Target, thioredoxin from Alteribacillus: MENETSILLFSKEENLYEEKPYYQALLHLNKQCGNEEMNIKIVSANNNDLVKYLGIKTFPSLYVMEGKNMQSVYEGEADSFNIETFLKKNIRCEKGKEMND

Starting antibody Fv, numbered sequentially along each chain: VH: QVQLVQSGAEVKKPGASVKVSCRASGYTFLLYLISWVRQAPGQGLEWMGWISPLEGNTDYSQKLQGRVTMTTDTSTNTVYMELRTLQSDDTAVYYCARLYATEERGYTWYEITVWGQGTTVTVSS VL: DVVMTQSPLSLPVTLGQPASISCRSSQSLVSSNGITLLNWFQQGPGQSPRRLIYKASNRASGVPDRFSGSGSGTDFTLKISRVEAEDVGVYYCMQNLQSPWTFGGGTKVEIK

This is the structural model for those sequences.
Amino acid sequence: MENETSILLFSKEENLYEEKPYYQALLHLNKQCGNEEMNIKIVSANNNDLVKYLGIKTFPSLYVMEGKNMQSVYEGEADSFNIETFLKKNIRCEKGKEMND
Amino acid sequence: QVQLVQSGAEVKKPGASVKVSCRASGYTFLLYLISWVRQAPGQGLEWMGWISPLEGNTDYSQKLQGRVTMTTDTSTNTVYMELRTLQSDDTAVYYCARLYATEERGYTWYEITVWGQGTTVTVSS
Amino acid sequence: DVVMTQSPLSLPVTLGQPASISCRSSQSLVSSNGITLLNWFQQGPGQSPRRLIYKASNRASGVPDRFSGSGSGTDFTLKISRVEAEDVGVYYCMQNLQSPWTFGGGTKVEIK
């Protein structure tokens, strides 16, 4: 299986207003990386196998995955600066164009 | 897969309004802008504007300012475009399109990446 | 508004032969940070447009190698190295440097 980076936001969608800083940080990341293929998914709190598998109890929670392996988690304050800092520390923008050739 | 599915064709009289829907699937709706582009019969493409589902803000072509309104429904992943005070030269195929945002060297721009199937609006007396 | 001018308006080509489409903008399409913001779209008969080229010379995913874009500043070219039957349709250039985004008038490619 490819080492594909994915970002999962475990969300109570009825609380979108309170969770908005998480979405804003994800939007900013998506713009900065220029990566059409960045895999960002919103996972509902309700009746989801992944919520059960990972034992998610805090919403929102932001997970960075490499394939099926969890690499890092953010569950802090809903502050877009702090969330962006977490993302920049844990996500590599590999795309791009690169390259050489 | 990423899809944009639009509502069906409309026939309108001058002075009426039309509201076209564009339902998105296969991607995270809140993280991408939706633009509208129209094409009159035998003519080229004309950009109408865009809307951000997350922020709710819009940028409308000045030519259409005052007659166009774009809105979203995040519960159904749908964007709406309403054009009011229709005239015969508003007869066109109306496309929604997903915008991909890119930032490079501090500069952000948007690119059209996926188009809907189009909605024919005919305005005739 | 940035005016985009395409030529020719109609381009009949022989199957298997090359085709070349020109697009000229009324002002430079290079952003302050050096990004050239010109795109090419293809619209087959009865179909929606699809993206072929972005940033003047980058092929979109799934676009065959026979398509290439070049140019900078105000003069741009789309080339098809060997035209196939599926390439018939209208080709549009578009600038996304500034609002309103504007399209060229289109070039209709036909097999003769």
């Amino acid at each position: 299986m490819e080492n594909e980076t994915s970002i999962l936001l475990f969300s109570k969608e009825e609380n979108l207003y309170e969770e908005k800083p998480y979405y804003q940080a994800l939007l900013h990341l998506n713009k900065q990386c220029g990566n059409e293929e960045m895999n960002i998914k919103i996972v509902s709190a309700n009746n989801n196998d992944l919520v059960k598998y990972l034992g998610i109890k805090t919403f929102p929670s932001l997970y960075v995955m490499e394939g099926k392996n969890m690499q890092s988690v953010y569950e802090g304050e809903a502050d877009s600066f702090n969330i962006e800092t977490f993302l920049k520390k844990n996500i590599r923008c590999e795309k791009g164009k690169e390259m050489n050739d | 897969q990423v899809q944009l599915v639009q509502s069906g064709a409309e026939v309108k009289k001058p002075g009426a309004s039309v509201k076209v829907s564009c339902r998105a699937s296969g991607y995270t709706f809140l993280l991408y802008l939706i633009s509208w582009v129209r094409q009159a019969p035998g003519q080229g493409l004309e950009w109408m504007g865009w809307i951000s589902p997350l922020e709710g803000n819009t940028d409308y072509s000045q030519k259409l300012q005052g007659r166009v309104t774009m809105t979203t429904d995040t519960s159904t992943n749908t964007v709406y475009m309403e054009l009011r005070t229709l005239q015969s030269d508003d007869t066109a195929v109306y496309y929604c399109a997903r915008l991909y945002a890119t930032e490079e060297r501090g500069y952000t721009w948007y690119e059209i990446t996926v188009w809907g199937q189009g909605t024919t609006v005919t305005v005739s007396s | 508004d940035v005016v985009m001018t395409q030529s020719p308006l109609s381009l009949p080509v022989t199957l298997g032969q090359p085709a070349s489409i020109s697009c000229r903008s009324s002002q430079s399409l290079v952003s302050s940070n050096g990004i050239t913001l010109l795109n090419w779209f293809q619209q087959g008969p009865g179909q929606s447009p699809r993206r072929l080229i972005y940033k003047a010379s980058n092929r979109a995913s799934g676009v065959p190698d026979r398509f290439s874009g070049s140019g900078s500043g105000t003069d741009f070219t789309l080339k098809i190295s060997r035209v196939e039957a599926e390439d018939v349709g209208v080709y549009y250039c578009m600038q996304n440097l500034q609002s309103p985004w504007t399209f060229g008038g289109g070039t209709k490619v036909e097999i003769k």

All structures and binding outcomes here are computed predictions, not measurements.

## Design 1

The starting antibody has no reliable pose, so its contacts are unknown. What happens on changing heavy-chain Tyr32 to Ser (CDR-H1), Leu54 to Phe (CDR-H2) and Ala101 to Met (CDR-H3)?

Prediction: The variant scores below the start, which remains the working design. The pose is still uncertain, so contacts offer no explanation.

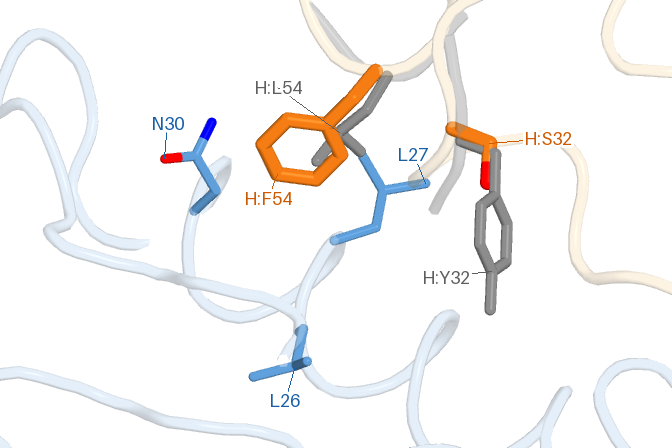
Heavy-chain Leu54 to Phe and Tyr32 to Ser near target Leu26, Leu27 and Asn30, with old side chains gray, new ones orange and the target blue. Each close-up shows one of several predicted models, with close polar atoms joined by dashes; the text goes by what most predictions agree on, which may be fewer bonds.

## Design 2

How does the start respond to three smaller side chains: heavy-chain Leu54 to Val, Glu55 to Ala and Thr102 to Ala?

Prediction: It becomes a poorer predicted binder, again without a dependable pose to interpret.

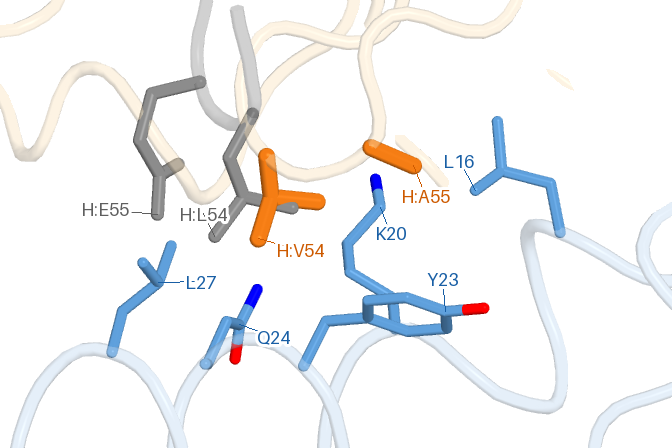
Heavy-chain Leu54 to Val and Glu55 to Ala near target Lys20, Tyr23 and Gln24.

## Design 3

Heavy-chain Thr102 to Val replaces a hydroxyl with a methyl in CDR-H3. Does so small a change matter?

Prediction: Predicted affinity increases, and this becomes the working design. A well-defined pose appears, with Val102 against target Gly34. A nonpolar side chain may sit more easily on this loop backbone.

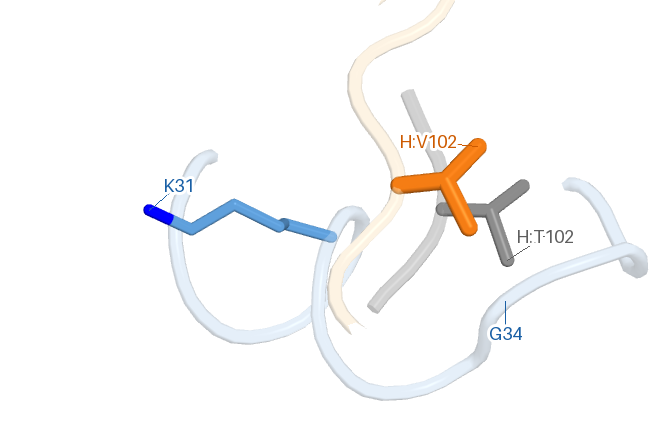
Heavy-chain Thr102 to Val near target Lys31 and Gly34.

## Design 4

Heavy-chain Glu103 rests against target Lys31 and Gln32, hydrogen-bonds to Gln32, and makes backbone hydrogen bonds with Lys31 and Lys95. What follows from Glu103 to Arg?

Prediction: A large predicted loss, and the pose becomes uncertain. The two target lysines probably repel the new positive charge.

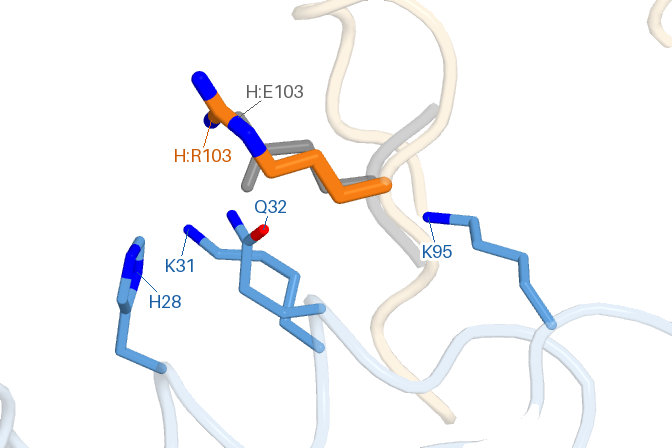
Heavy-chain Glu103 to Arg near target Lys31, Gln32 and Lys95.

## Design 5

Heavy-chain Leu54 lies against Lys20, Tyr23 and Gln24 on a target helix. What does Leu54 to Asp do?

Prediction: It is predicted to weaken binding greatly, leaving no reliable pose. Asp could in principle pair with target Lys20, but nonpolar packing against the helix seems to matter more.

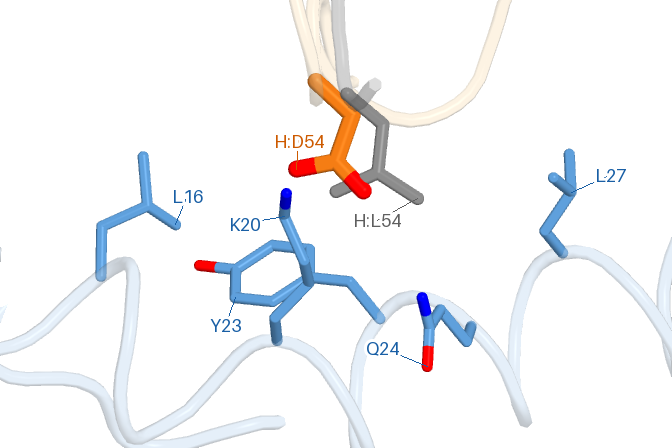
Heavy-chain Leu54 to Asp near target Lys20, Tyr23 and Gln24.

## Design 6

Heavy-chain Thr28 hydrogen-bonds to the backbone of target Ile40 and touches Ile42. Heavy-chain Leu54 covers the helix, and Arg98 forms a salt bridge with target Glu37. How do Thr28 to Leu, Leu54 to Met and Arg98 to Tyr fare together?

Prediction: The variant scores far below the working design and has no settled pose. Removing the salt bridge is a plausible cause, but any of the changes could contribute.

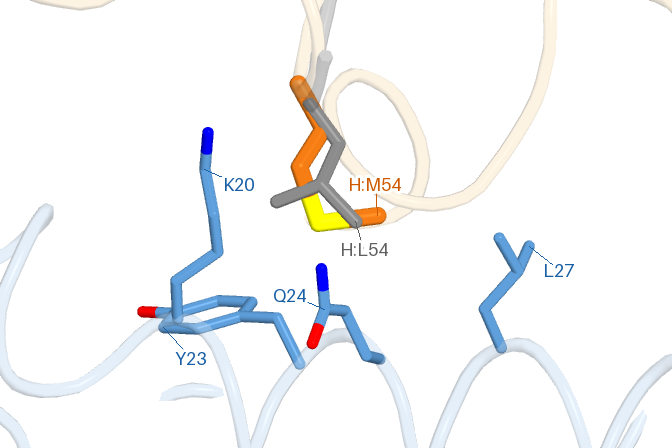
Heavy-chain Leu54 to Met near target Tyr23, Gln24 and Leu27.

## Design 7

Heavy-chain Leu31 nestles against target Leu26, Leu27 and Ile40, between helix and strand. What is the effect of Leu31 to Arg?

Prediction: Predicted affinity decreases sharply, with no trustworthy pose. This hydrophobic patch probably cannot repay the cost of stripping water from a charged group.

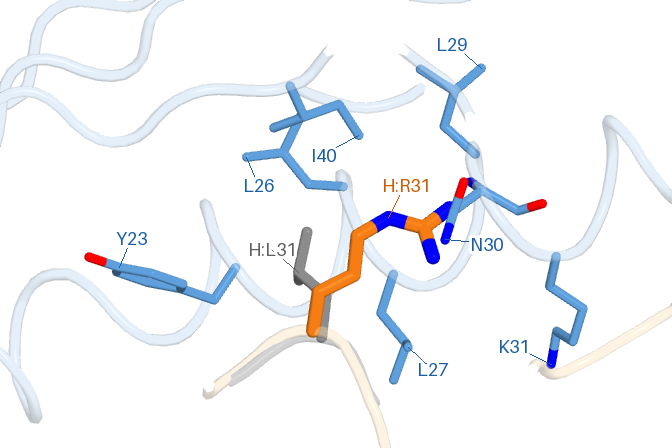
Heavy-chain Leu31 to Arg near target Leu26, Leu27 and Ile40.

## Design 8

Heavy-chain Leu54 to Ala shortens the side chain on target Lys20, Tyr23 and Gln24 while keeping it nonpolar. How does it compare?

Prediction: It is a much poorer predicted binder, and its placement is unclear. Together with Design 5, this suggests that the position needs leucine's reach as well as its hydrophobicity.

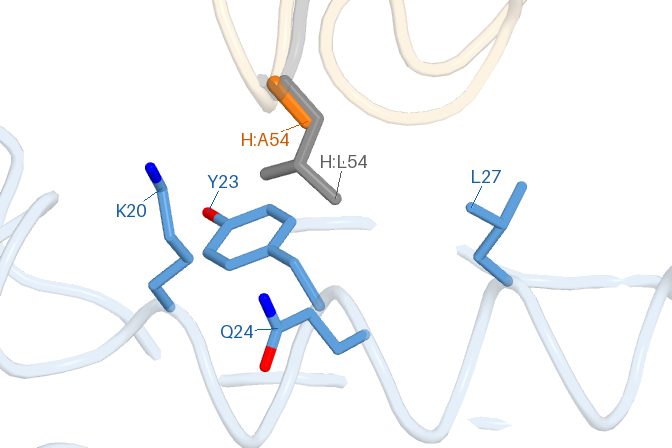
Heavy-chain Leu54 to Ala near target Lys20, Tyr23 and Gln24.

## Design 9

Heavy-chain Tyr32 hydrogen-bonds to target Asn30 and touches Glu37, heavy-chain Leu54 sits on the helix, and light-chain Lys55 (CDR-L2) grazes target Asn35. What comes of heavy-chain Tyr32 to Arg and Leu54 to Tyr, with light-chain Lys55 to Thr?

Prediction: A predicted loss, without a reliable pose. An aromatic ring may fit the helix less well than leucine, though the three effects cannot be separated.

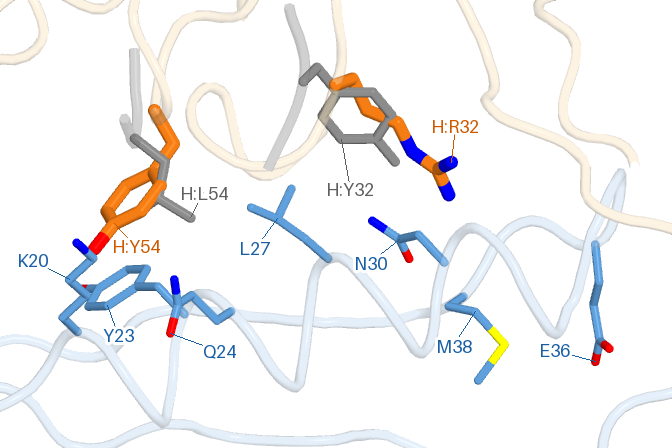
Heavy-chain Leu54 to Tyr and Tyr32 to Arg near target Tyr23, Leu27 and Asn30.

## Design 10

Heavy-chain Leu30 contacts target Leu16 and Tyr23, and heavy-chain Tyr32 meets target Asn30 and Glu37. Heavy-chain Tyr100 lies along the target's Gly34 to Glu37 loop, hydrogen-bonding to the backbone of Asn30, Gly34 and Glu36. What if Leu30 changes to Val, Tyr32 to Arg and Tyr100 to Leu?

Prediction: The combination is predicted to weaken binding greatly, and no clear pose emerges. Disturbing several contacts at once may be too costly, but no single change can be blamed.

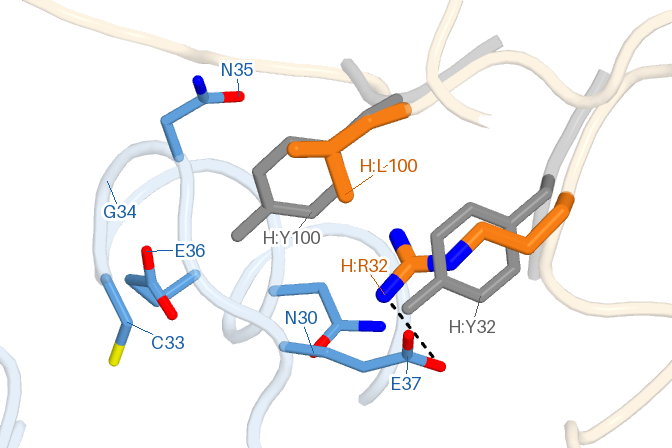
Heavy-chain Tyr100 to Leu and Tyr32 to Arg near target Asn30, Gly34 and Glu37.

## Design 11

Heavy-chain Trp109, in CDR-H3, has no lasting contact with the target. What does Trp109 to Tyr bring?

Prediction: Predicted affinity is essentially unchanged, and Design 3 stays the working design. Tyr109 also stays clear of the target, which may explain the tolerance. Heavy-chain Tyr100 and Thr108 lose contact with target Glu37 and Lys31, respectively, at little apparent cost.

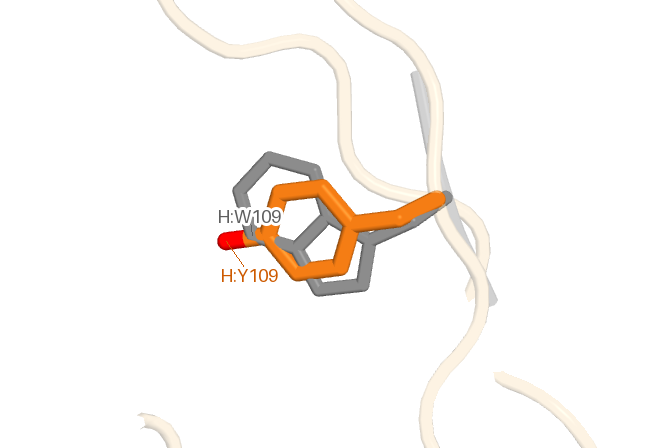
Heavy-chain Trp109 to Tyr, with no target residue close enough to draw.

## Design 12

Heavy-chain Asn57, in CDR-H2, likewise makes no persistent target contact. What does Asn57 to Asp bring?

Prediction: A large predicted gain makes this the working design, although Asp57 makes no lasting contact either. Heavy-chain Leu31 gains a backbone hydrogen bond to target Asn30, and heavy-chain Tyr32 switches its hydrogen bond from target Asn30 to the Glu36 backbone. Heavy-chain Tyr100 trades target Glu37 for Asn30, and heavy-chain Val102 loosens from target Gly34.

These rearrangements do not clearly explain the gain. An effect on loop shape or long-range electrostatics is possible.

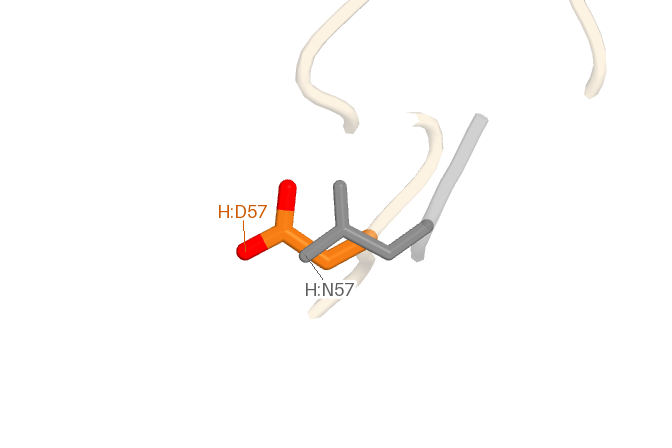
Heavy-chain Asn57 to Asp, with no target residue close enough to draw.

## Design 13

Heavy-chain Leu31 still covers target Leu26, Leu27 and Ile40, now with a backbone hydrogen bond to Asn30. How does Leu31 to Glu fare?

Prediction: It scores far below the working design and loses its defined pose. Both charges have now given large predicted losses here, suggesting that the patch needs a nonpolar partner.

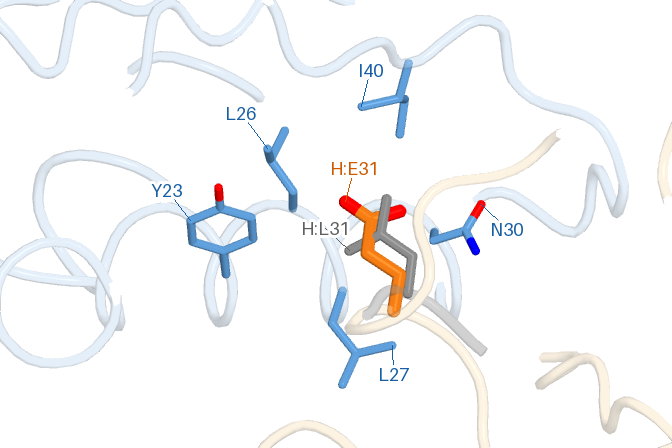
Heavy-chain Leu31 to Glu near target Leu26, Leu27 and Ile40.

## Design 14

Heavy-chain Thr28 contacts target Ile42 and the Ile40 backbone. Heavy-chain Tyr100 lies on the loop, hydrogen-bonding to the backbone of target Asn30, Gly34 and Asn35, while heavy-chain Thr108 has no stable contact. What results from Thr28 to Val, Tyr100 to Leu and Thr108 to Glu?

Prediction: The set is predicted to strengthen binding and is carried into the working design. The pose shifts. Val28 stays on target Ile42, Leu100 rests on target Asn35 and Glu37, and Glu108 forms a salt bridge with target Lys31. Heavy-chain Leu31 now reaches target Tyr23, while heavy-chain Tyr32 and Glu111 hydrogen-bond to target Glu37 and Asn35, respectively.

The new charge pair and packing may outweigh the loss of several backbone hydrogen bonds, but no change earns the credit alone. Tyr100 to Leu also appeared in Design 10, so a group's predicted loss need not rule out each member.

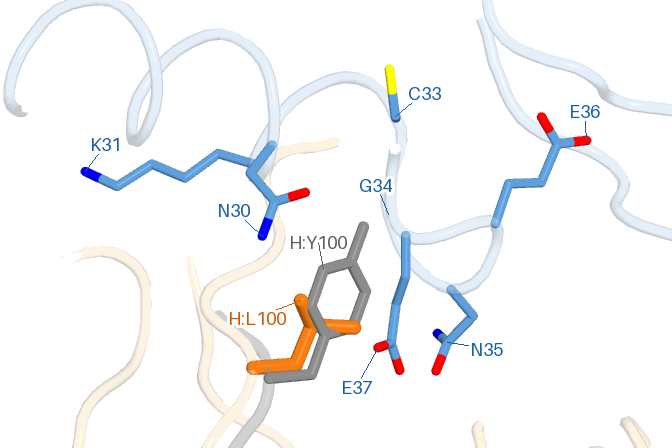
Heavy-chain Tyr100 to Leu near target Gly34, Asn35 and Glu37.

## Design 15

Heavy-chain Ser52 has no regular contact, Leu100 rests on target Asn35 and Glu37, and heavy-chain Val102 just brushes target Lys31, Gly34 and Asn35. What do Ser52 to Asp, Leu100 to His and Val102 to Thr do?

Prediction: Predicted affinity decreases. Asp52 finds no partner, His100 hydrogen-bonds to the backbone of target Gly34, and Thr102 touches that glycine. However, target Asn35 loses its hydrogen bonds with heavy-chain Glu111 and light-chain Arg51, and heavy-chain Leu54 leaves target Leu27. The new contacts apparently fail to compensate.

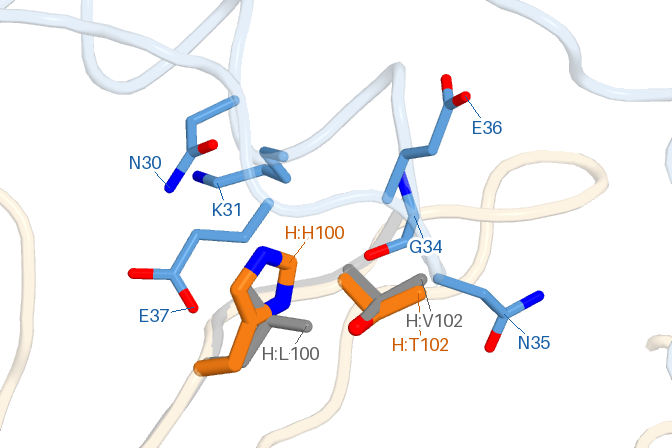
Heavy-chain Leu100 to His and Val102 to Thr near target Gly34, Asn35 and Glu37.

## Design 16

Heavy-chain Leu30 and Leu31 together cover target Leu16, Tyr23, Leu26, Leu27 and Ile40, while heavy-chain Tyr32 hydrogen-bonds to target Asn30 and Glu37. What if all three change to Val?

Prediction: The result is a far poorer predicted binder with an uncertain pose. Valine is probably too short to fill the same space, and it lacks tyrosine's hydroxyl.

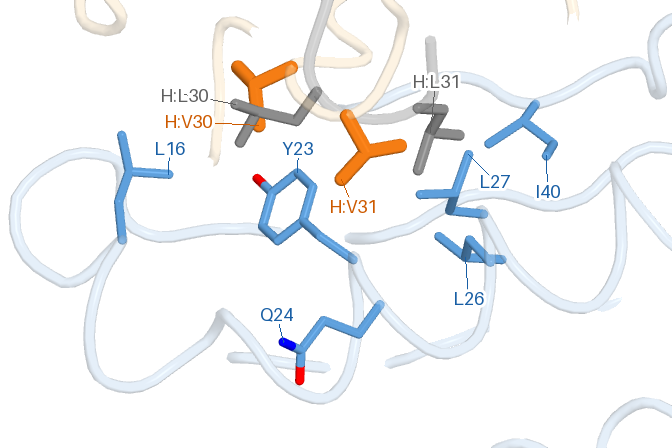
Heavy-chain Leu30 to Val and Leu31 to Val near target Leu16, Tyr23 and Leu27.

## Design 17

Heavy-chain Leu30 contacts target Leu16 and Tyr23, heavy-chain Leu100 meets target Asn35 and Glu37, and heavy-chain Glu108 pairs with target Lys31. How do Leu30 to Ala, Leu100 to Val and Glu108 to Val compare?

Prediction: They bring a large predicted loss and no dependable pose. Reduced packing and the missing salt bridge may both contribute.

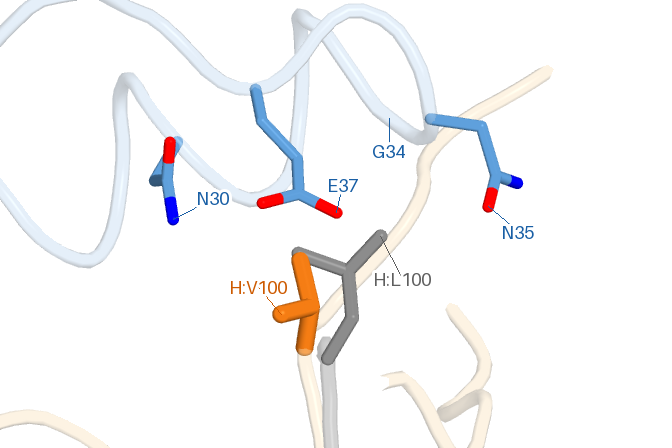
Heavy-chain Leu100 to Val near target Gly34, Asn35 and Glu37.

## What the predictions favor

Design 14 is the best overall, with a confident modelled interface and predicted binding far above the start. It carries heavy-chain Thr28 to Val, Asn57 to Asp, Tyr100 to Leu, Thr102 to Val and Thr108 to Glu.

Final sequence: VH: QVQLVQSGAEVKKPGASVKVSCRASGYVFLLYLISWVRQAPGQGLEWMGWISPLEGDTDYSQKLQGRVTMTTDTSTNTVYMELRTLQSDDTAVYYCARLLAVEERGYEWYEITVWGQGTTVTVSS VL: DVVMTQSPLSLPVTLGQPASISCRSSQSLVSSNGITLLNWFQQGPGQSPRRLIYKASNRASGVPDRFSGSGSGTDFTLKISRVEAEDVGVYYCMQNLQSPWTFGGGTKVEIK

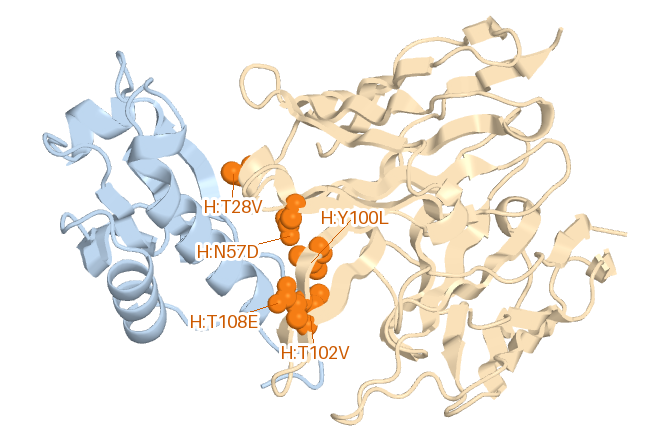
The final complex, with the target pale blue, the antibody pale orange and the changed side chains as orange spheres.

The predictions favor nonpolar cover for the target's helical face and neighboring strand, from Leu16, Tyr23, Leu26 and Leu27 to Ile40 and Ile42. Heavy-chain Val28, Leu30, Leu31 and Leu54 provide it, with the clearest evidence for leucine at 31 and 54.

Around that patch, they favor complementary charges: heavy-chain Glu55 for target Lys20, heavy-chain Glu103 and Glu108 near target Lys31, and heavy-chain Arg98 for target Glu37. Heavy-chain Tyr32 hydrogen-bonds to target Asn30 and Glu37, while heavy-chain Leu100 and Glu111 and light-chain Arg51 and Tyr54 surround target Asn35. Of these, only Glu103 is tested alone. Heavy-chain Val102 and Asp57 are each favored despite little or no direct contact in the final model.

On the heavy chain, the predictions argue against a charge at 31, a short or acidic side chain at 54, a positive charge at 103, and shrinking several contact residues at once.